# Substitutions in a minibinder against an (S)-ureidoglycine aminohydrolase cupin domain-containing protein from Pseudomonadota

Target sequence: MTIQKFADVTTAELPSLDLPGIDALMKDFATQGTSGAPITFGMFRMSSGEPLAYDYEFDEYKLVLEGEIDVKDESGTTTTFTTGDVIQFAKGDKVVFSSASTGLAFYVAQR

Starting binder sequence: VSAEERERKAKYRRILRRIRSRKRPVNFAISYYRYLIEQGEAGEAERRALAYNEAELEVLERREAKVQALLDQ

A model of the two together, with the target as the first chain:
Amino acid sequence: MTIQKFADVTTAELPSLDLPGIDALMKDFATQGTSGAPITFGMFRMSSGEPLAYDYEFDEYKLVLEGEIDVKDESGTTTTFTTGDVIQFAKGDKVVFSSASTGLAFYVAQR
Amino acid sequence: VSAEERERKAKYRRILRRIRSRKRPVNFAISYYRYLIEQGEAGEAERRALAYNEAELEVLERREAKVQALLDQ
């Protein structure tokens, strides 16, 4: 089978990262690709609460589908991404996620 | 490519997917506890949680490498 449908991913229930004070939900839905170069897609929701720090060990794009996601980089600059915006992450990036309300993003990562 | 080889590779791909799914929350936890240490906000419990997750990641990475090698044969 070469074409596969993943229905209703934007409304799927997402498990919590289960970290103290942090309201972040995430699920990887599928991984494909040749050996050594996999590609994974999933959904991420960041809501108000304590910020979520993350160290990227792979390249990834996030597309914000609703709401807002704030990303603070190593320079201390915070950028707000809203519906239709794409966020580029590169291997080695250290970021902090937050939201004043809630934001939902689709992501594709090289992992 | 024989049907047996296709089935073998499909099996290994499913195992890799499971391993990688288990690595995700572990990596988030590691990043979180390292950040707390960098901010001077981590006590003994947080340092133990970091060590636990780092050990778990090491196990998962070893399993991942073995299965990837089998898939590549």

All structures and effects on binding described here are computed, not measured.

## Variant 1

Carrying Phe28 to Asp in its first helix and Gln68 to Leu in its second, the binder is predicted to interact more weakly than the starting design. Neither sequence settles reliably onto the target, so there are no contacts to explain the difference. The starting design remains the template, the best design so far, on which the next variant is built.

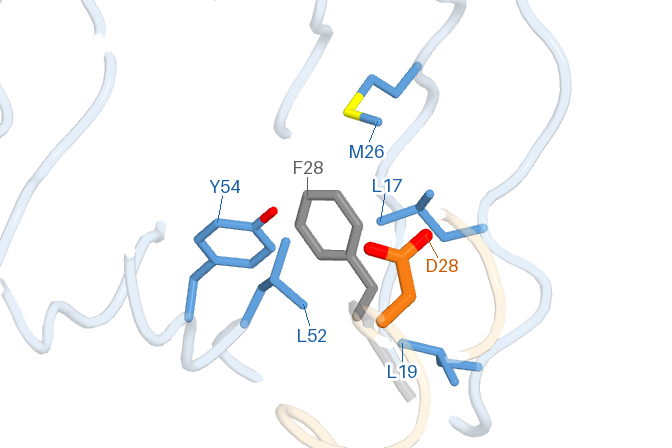
Binder Phe28 to Asp, with the old side chain in gray, the new one in orange, and target Leu17, Met26, Leu52 and Tyr54 in blue. These views use one predicted model apiece and draw its polar contacts as dashes; the text goes by what most predictions agree on, which may be fewer bonds.

## Variant 2

Arg24 to His, in the first helix, gives what is predicted to be a better binder. A defined pose now appears, with His24 lying against target Met26, Asp28 and Arg111 and hydrogen bonding to the latter two. Histidine can both donate and accept hydrogen bonds, and it plausibly sits more comfortably beside the target's arginine than another positive side chain would. This variant becomes the template.

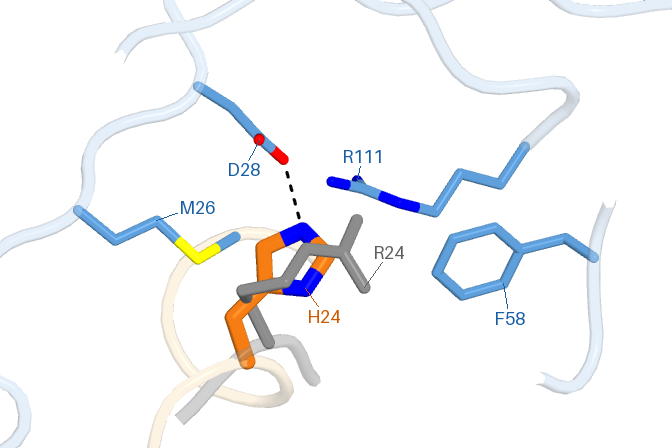
Binder Arg24 to His, with target Met26, Asp28, Phe58 and Arg111.

## Variant 3

With Phe28 changed to Leu, the modelled complex weakens sharply. The template's phenylalanine rests on a largely hydrophobic patch formed by target Leu17, Met26, Leu52 and Tyr54. With leucine, the binder can no longer be placed reliably, which suggests that hydrophobicity alone is not enough here. Phe28 stays.

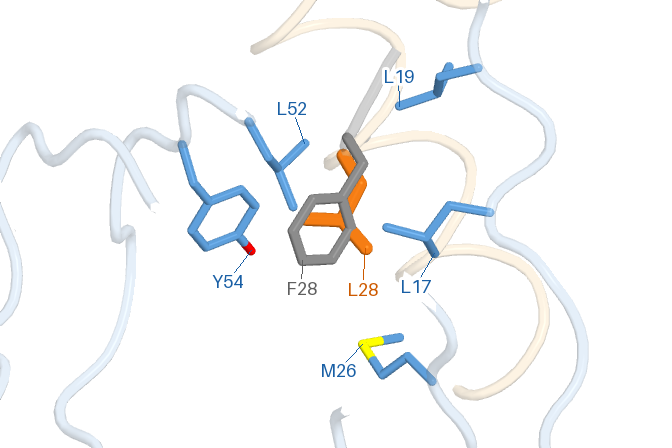
Binder Phe28 to Leu, with target Leu17, Met26, Leu52 and Tyr54.

## Variant 4

The binder bearing Pro25 to Gln is predicted to hold the target about as well as the template does. Proline only grazes Leu17, in a target loop, whereas the longer glutamine lies against it. The closer contact brings no clear gain, and the template is unchanged.

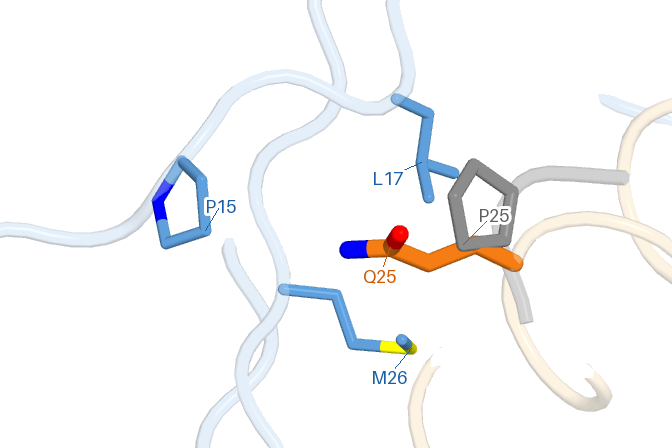
Binder Pro25 to Gln, with target Pro15, Leu17 and Met26.

## Variant 5

His24 to Tyr together with Ser31 to Met yields a far worse binder in the prediction, and the defined pose is lost. In the template, His24 hydrogen bonds to target Asp28 and Arg111, while Ser31 sits against target Tyr54 and hydrogen bonds to the backbone of Asp55. Both replacements are bulkier, and methionine has no hydroxyl to offer that backbone. Either could be responsible, and neither is kept.

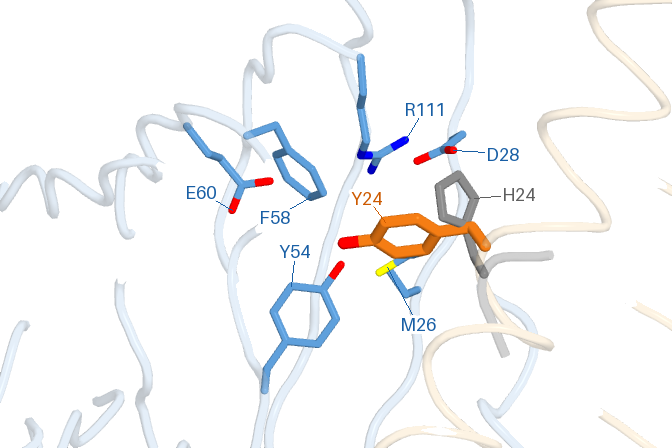
Binder His24 to Tyr, with target Met26, Asp28, Phe58 and Arg111.

## Variant 6

Owing to Phe28 to Leu and Ser31 to Gln, the complex is predicted to weaken greatly. No dependable pose remains, so neither the packing on the hydrophobic patch nor the bond to the target's Asp55 backbone can be traced. Leucine alone already causes a large loss, so we learn little about glutamine. The template stands.

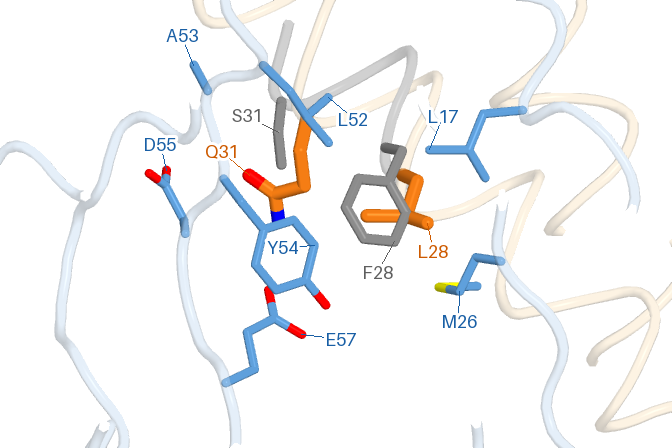
Binder Phe28 to Leu and Ser31 to Gln, with target Leu17, Met26, Leu52, Tyr54 and Asp55.

## Variant 7

Carrying Pro25 to Glu and Phe28 to Leu, the binder forms a weaker predicted interaction than the template. Glutamate puts a charge where proline brushed target Leu17, and leucine removes the ring from the hydrophobic patch. The placement is again uncertain, as with leucine alone, so the glutamate's own effect is unclear. Both are dropped.

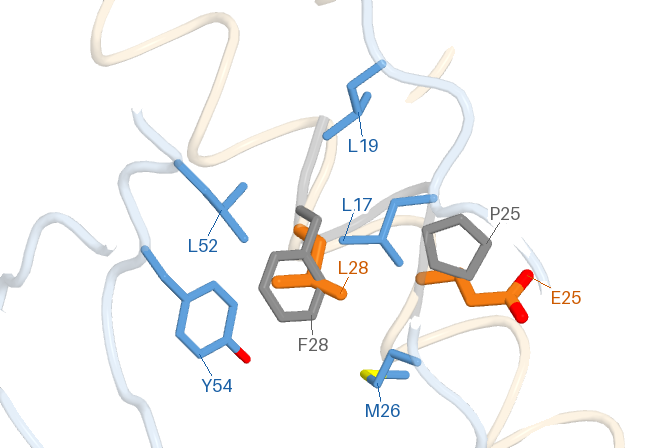
Binder Phe28 to Leu and Pro25 to Glu, with target Leu17, Met26, Leu52 and Tyr54.

## Variant 8

His24 to Tyr, now by itself, is predicted to make a worse binder. The pose becomes unreliable, perhaps because the longer ring cannot reproduce histidine's polar contacts around target Arg111. The loss is smaller than in variant 5, hinting that Met31 added to the damage there. His24 is retained.

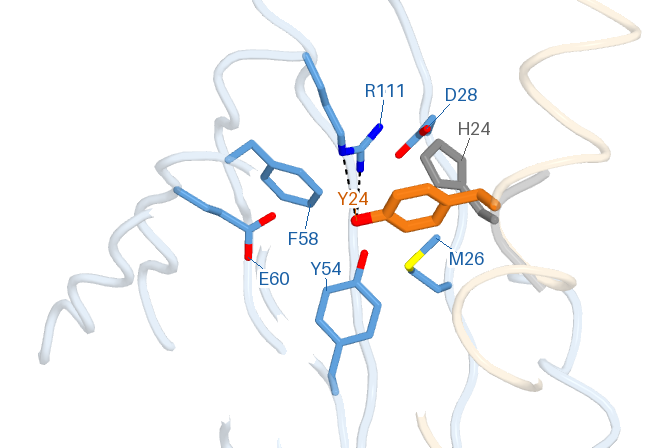
Binder His24 to Tyr, with target Met26, Asp28, Tyr54 and Arg111.

## Variant 9

When Phe28 goes to Tyr, the computed complex weakens and loses its defined pose. The only addition is a hydroxyl, which may be hard to accommodate, for its size or its polarity, among target Leu17, Met26, Leu52 and Tyr54. The template keeps its phenylalanine.

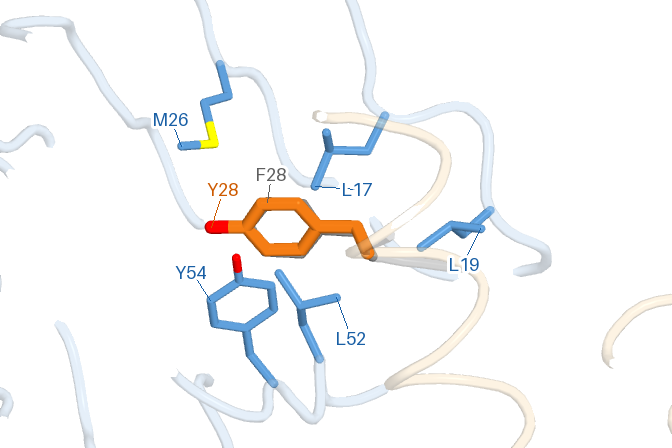
Binder Phe28 to Tyr, with target Leu17, Met26, Leu52 and Tyr54.

## Variant 10

With Phe28 to Pro, the predicted interaction is weaker than the template's, and no trustworthy pose emerges. Proline offers little reach toward the patch that phenylalanine covers. It also lacks the backbone amide hydrogen, so it may disturb the helix that presents the other contact residues. It is not carried forward.

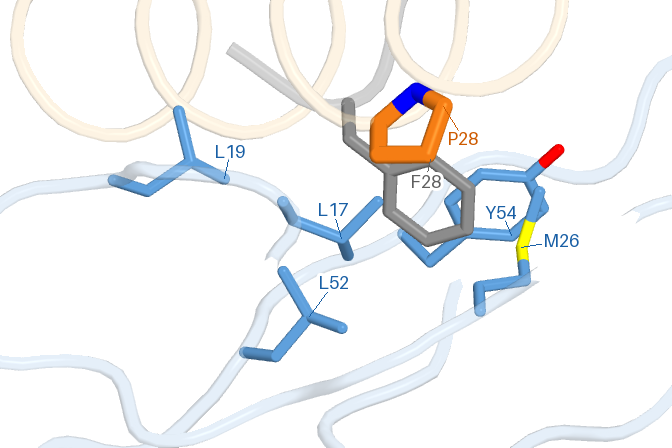
Binder Phe28 to Pro, with target Leu17, Leu19, Met26 and Tyr54.

## Variant 11

Pro25 to Val is predicted to be a neutral change. Valine makes fuller contact with target Leu17 than proline does, and binder Tyr32 gains a hydrogen bond to the backbone of target Pro20. Meanwhile, binder His24 picks up target Phe58 but lets go of target Asp28. These gains and losses may cancel, and the template stays as it is.

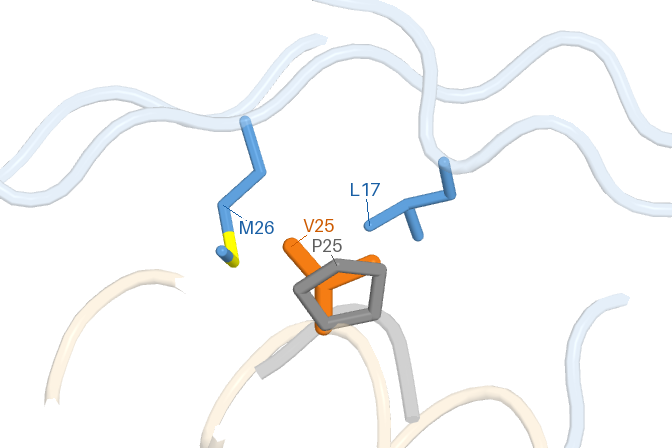
Binder Pro25 to Val, with target Leu17 and Met26.

## Variant 12

After Asn27 to Ala and Tyr35 to Ile, the modelled complex holds about as well as before. Alanine gives up a marginal contact with target Tyr54. Tyr35 lay against target Ala53 and Val96, whereas isoleucine meets Ala53, Tyr54 and Asp55. Binder Glu38 also comes near the like charge of target Asp55, and His24 loses its hydrogen bond to target Asp28. With no net benefit, neither substitution is adopted.

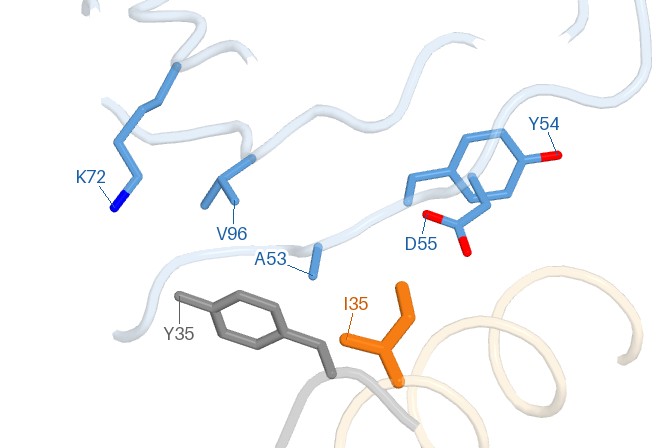
Binder Tyr35 to Ile, with target Ala53, Tyr54, Asp55 and Val96.

## Variant 13

Carrying Arg17 to Phe, the binder is predicted to interact more strongly than the template. The arginine, earlier in the first helix than the residues tested there so far, has no persistent contact with the target. Phenylalanine lies along the target strand at Asp28, Phe29, Ala30 and Thr31. The gain probably comes from burying fresh surface under a flat, nonpolar ring. This is the new template.

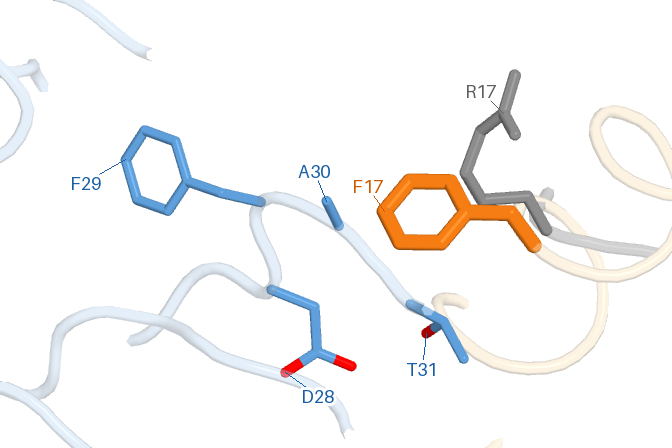
Binder Arg17 to Phe, with target Asp28, Phe29, Ala30 and Thr31.

## Variant 14

Tyr32 to Trp makes a poorer binder, according to the prediction. Tyrosine touches both Leu19 and Ile22 in a target loop, while tryptophan keeps only Ile22. The larger ring seems unable to sit against both, so added bulk buys less contact. Tyr32 stays.

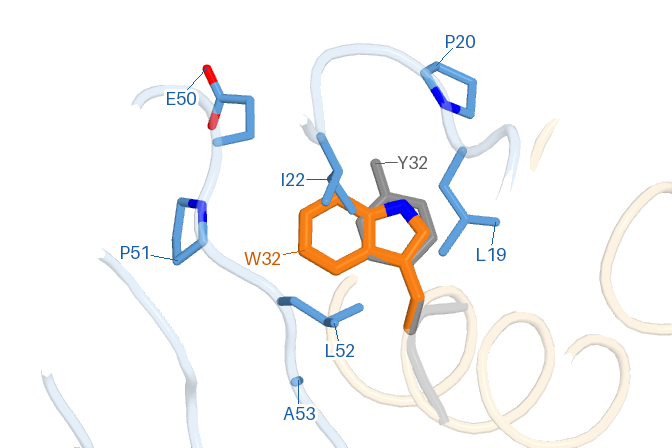
Binder Tyr32 to Trp, with target Leu19, Pro20, Ile22 and Leu52.

## Variant 15

Owing to Phe28 to Ile, the predicted complex strengthens greatly. Isoleucine retains target Leu17, Met26 and Tyr54 but gives up Leu52. Its neighbors on the binder gain contacts: Tyr32 now reaches target Leu52, Pro25 meets Met26, and Tyr33 meets Leu19.

The compact, β-branched side chain may let the whole helix seat more snugly. Size alone cannot explain this, since leucine, its isomer, fared very badly on an earlier template. Shape probably matters, although the differing templates make the comparison imperfect. Ile28 joins the template.

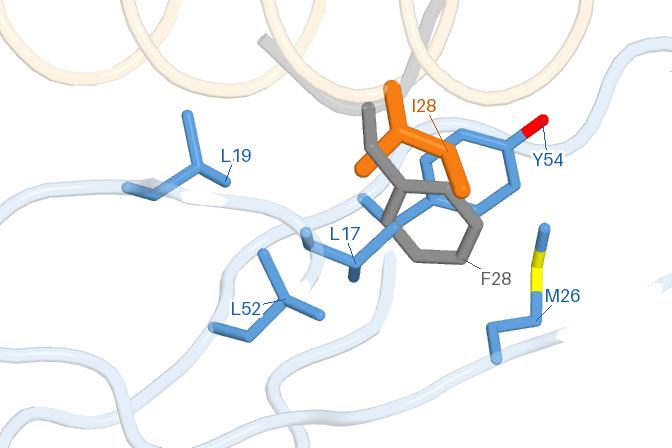
Binder Phe28 to Ile, with target Leu17, Leu19, Met26, Leu52 and Tyr54.

## Variant 16

With Tyr33 to Trp, the binder's predicted interaction roughly matches the template's. Tryptophan keeps the contact with target Leu19 and extends to Pro20. This position evidently has room for the larger ring, but the extra contact yields no clear advantage, and Tyr33 is retained.

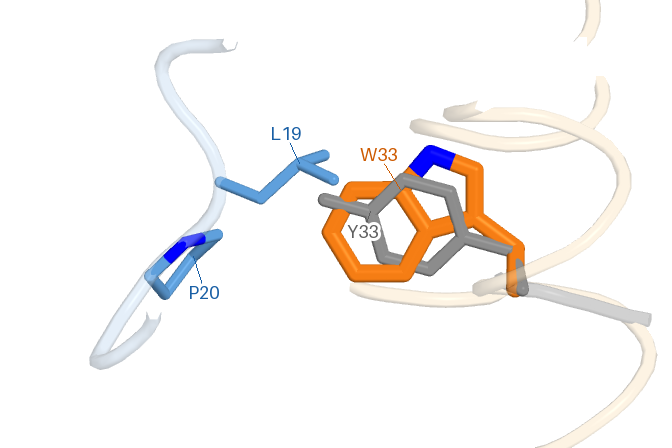
Binder Tyr33 to Trp, with target Leu19 and Pro20.

## Variant 17

Arg20 to Gly combined with Pro25 to Val gives a binder predicted to be better. Neither arginine nor glycine at position 20 contacts the target consistently, and valine rests on target Leu17 where proline rested on Met26. Binder Ser21 now lies against target Asp28 and hydrogen bonds to it.

The pair may adjust the local backbone enough to bring the serine into reach. Valine alone was neutral on an earlier template, but neither substitution is isolated on this one, so the credit cannot be divided. Both enter the template.

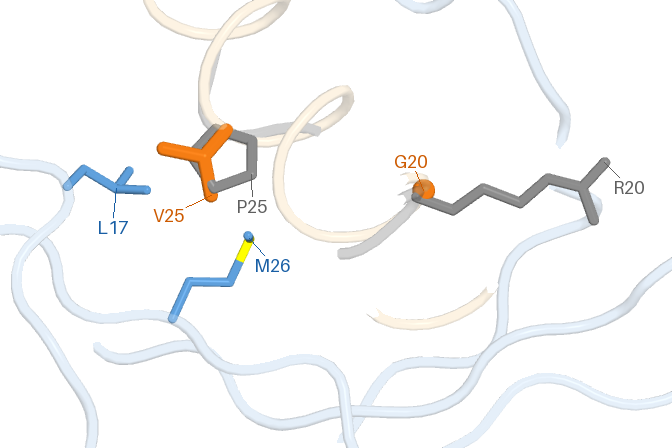
Binder Pro25 to Val and Arg20 to Gly, with target Leu17 and Met26.

## Variant 18

With His24 changed to Glu, the computed complex stays about as strong as before. In this template, histidine lies against target Met26, Phe58 and Arg111 and hydrogen bonds to Arg111. Glutamate keeps the packing with Phe58 and Arg111, loses Met26, and hydrogen bonds to target Tyr54 instead. One polar arrangement appears to stand in for another, with the negative charge plausibly welcome near the arginine. His24 remains.

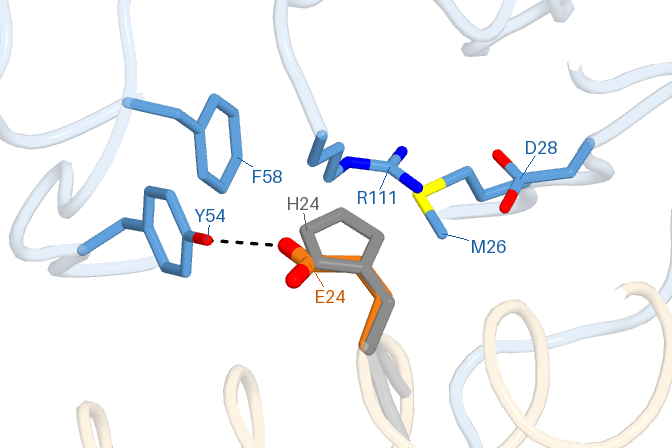
Binder His24 to Glu, with target Met26, Tyr54, Phe58 and Arg111.

## Variant 19

Carrying Phe17 to Tyr and Val25 to Ala, the binder forms a far weaker predicted interaction than the template. Of the target strand that phenylalanine covers, tyrosine touches only Thr31. Alanine no longer holds contact with target Leu17, and binder Ser21 loses both its packing and its hydrogen bond with target Asp28. This stretch of the interface appears to loosen as a whole, though the blame cannot be assigned to one substitution. Neither is kept.

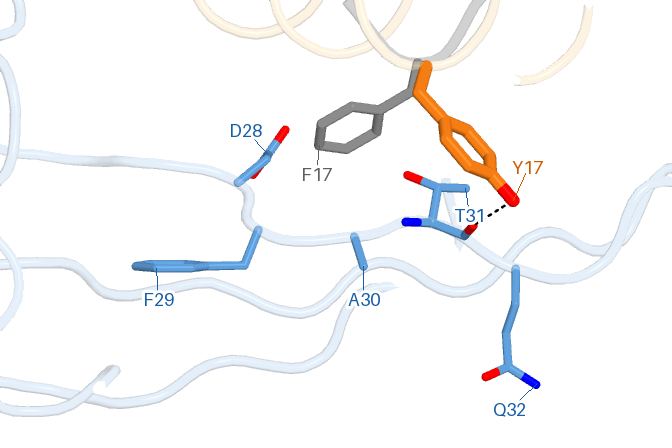
Binder Phe17 to Tyr, with target Asp28, Phe29, Ala30 and Thr31.

## What the predictions favor

The best design is variant 17, which carries Arg17 to Phe, Arg20 to Gly, Arg24 to His, Pro25 to Val and Phe28 to Ile. It has a confidently modelled interface and is predicted to bind far better than the starting design.

Its sequence: VSAEERERKAKYRRILFRIGSRKHVVNIAISYYRYLIEQGEAGEAERRALAYNEAELEVLERREAKVQALLDQ

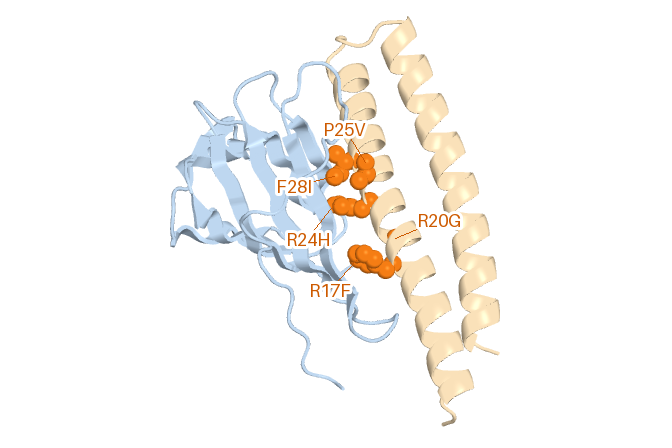
The final complex, with the target in pale blue, the binder in pale orange, and side chains that differ from the start as orange spheres.

The predictions favor a single helical face that combines closely fitted hydrophobic side chains with a few polar anchors. Binder position 28 does best with isoleucine, set against target Leu17, Met26 and Tyr54. Phenylalanine at 17 extends the interface along the target strand from Asp28 to Thr31. Position 24 suits a moderately sized polar residue, histidine or glutamate, beside target Phe58 and Arg111.

Around these, binder Val25 covers target Leu17, Tyr32 spans Leu19, Ile22 and Leu52, Tyr33 meets Leu19, and Tyr35 meets Ala53. Binder Ser21 and Ser31 supply hydrogen bonds to target Asp28 and the Asp55 backbone, respectively, though neither serine is tested alone. Position 33 tolerates tryptophan, and 25 accepts glutamine on an early template. Gly20 makes no steady contact and is supported only in combination with Val25.

The models argue against leucine, tyrosine or proline at 28, arginine or tyrosine at 24, tryptophan at 32, and the pairing of Tyr17 with Ala25. Extra bulk is no general remedy on this target, where the favored side chains seem to be those that fit their own patch while leaving their neighbors in contact.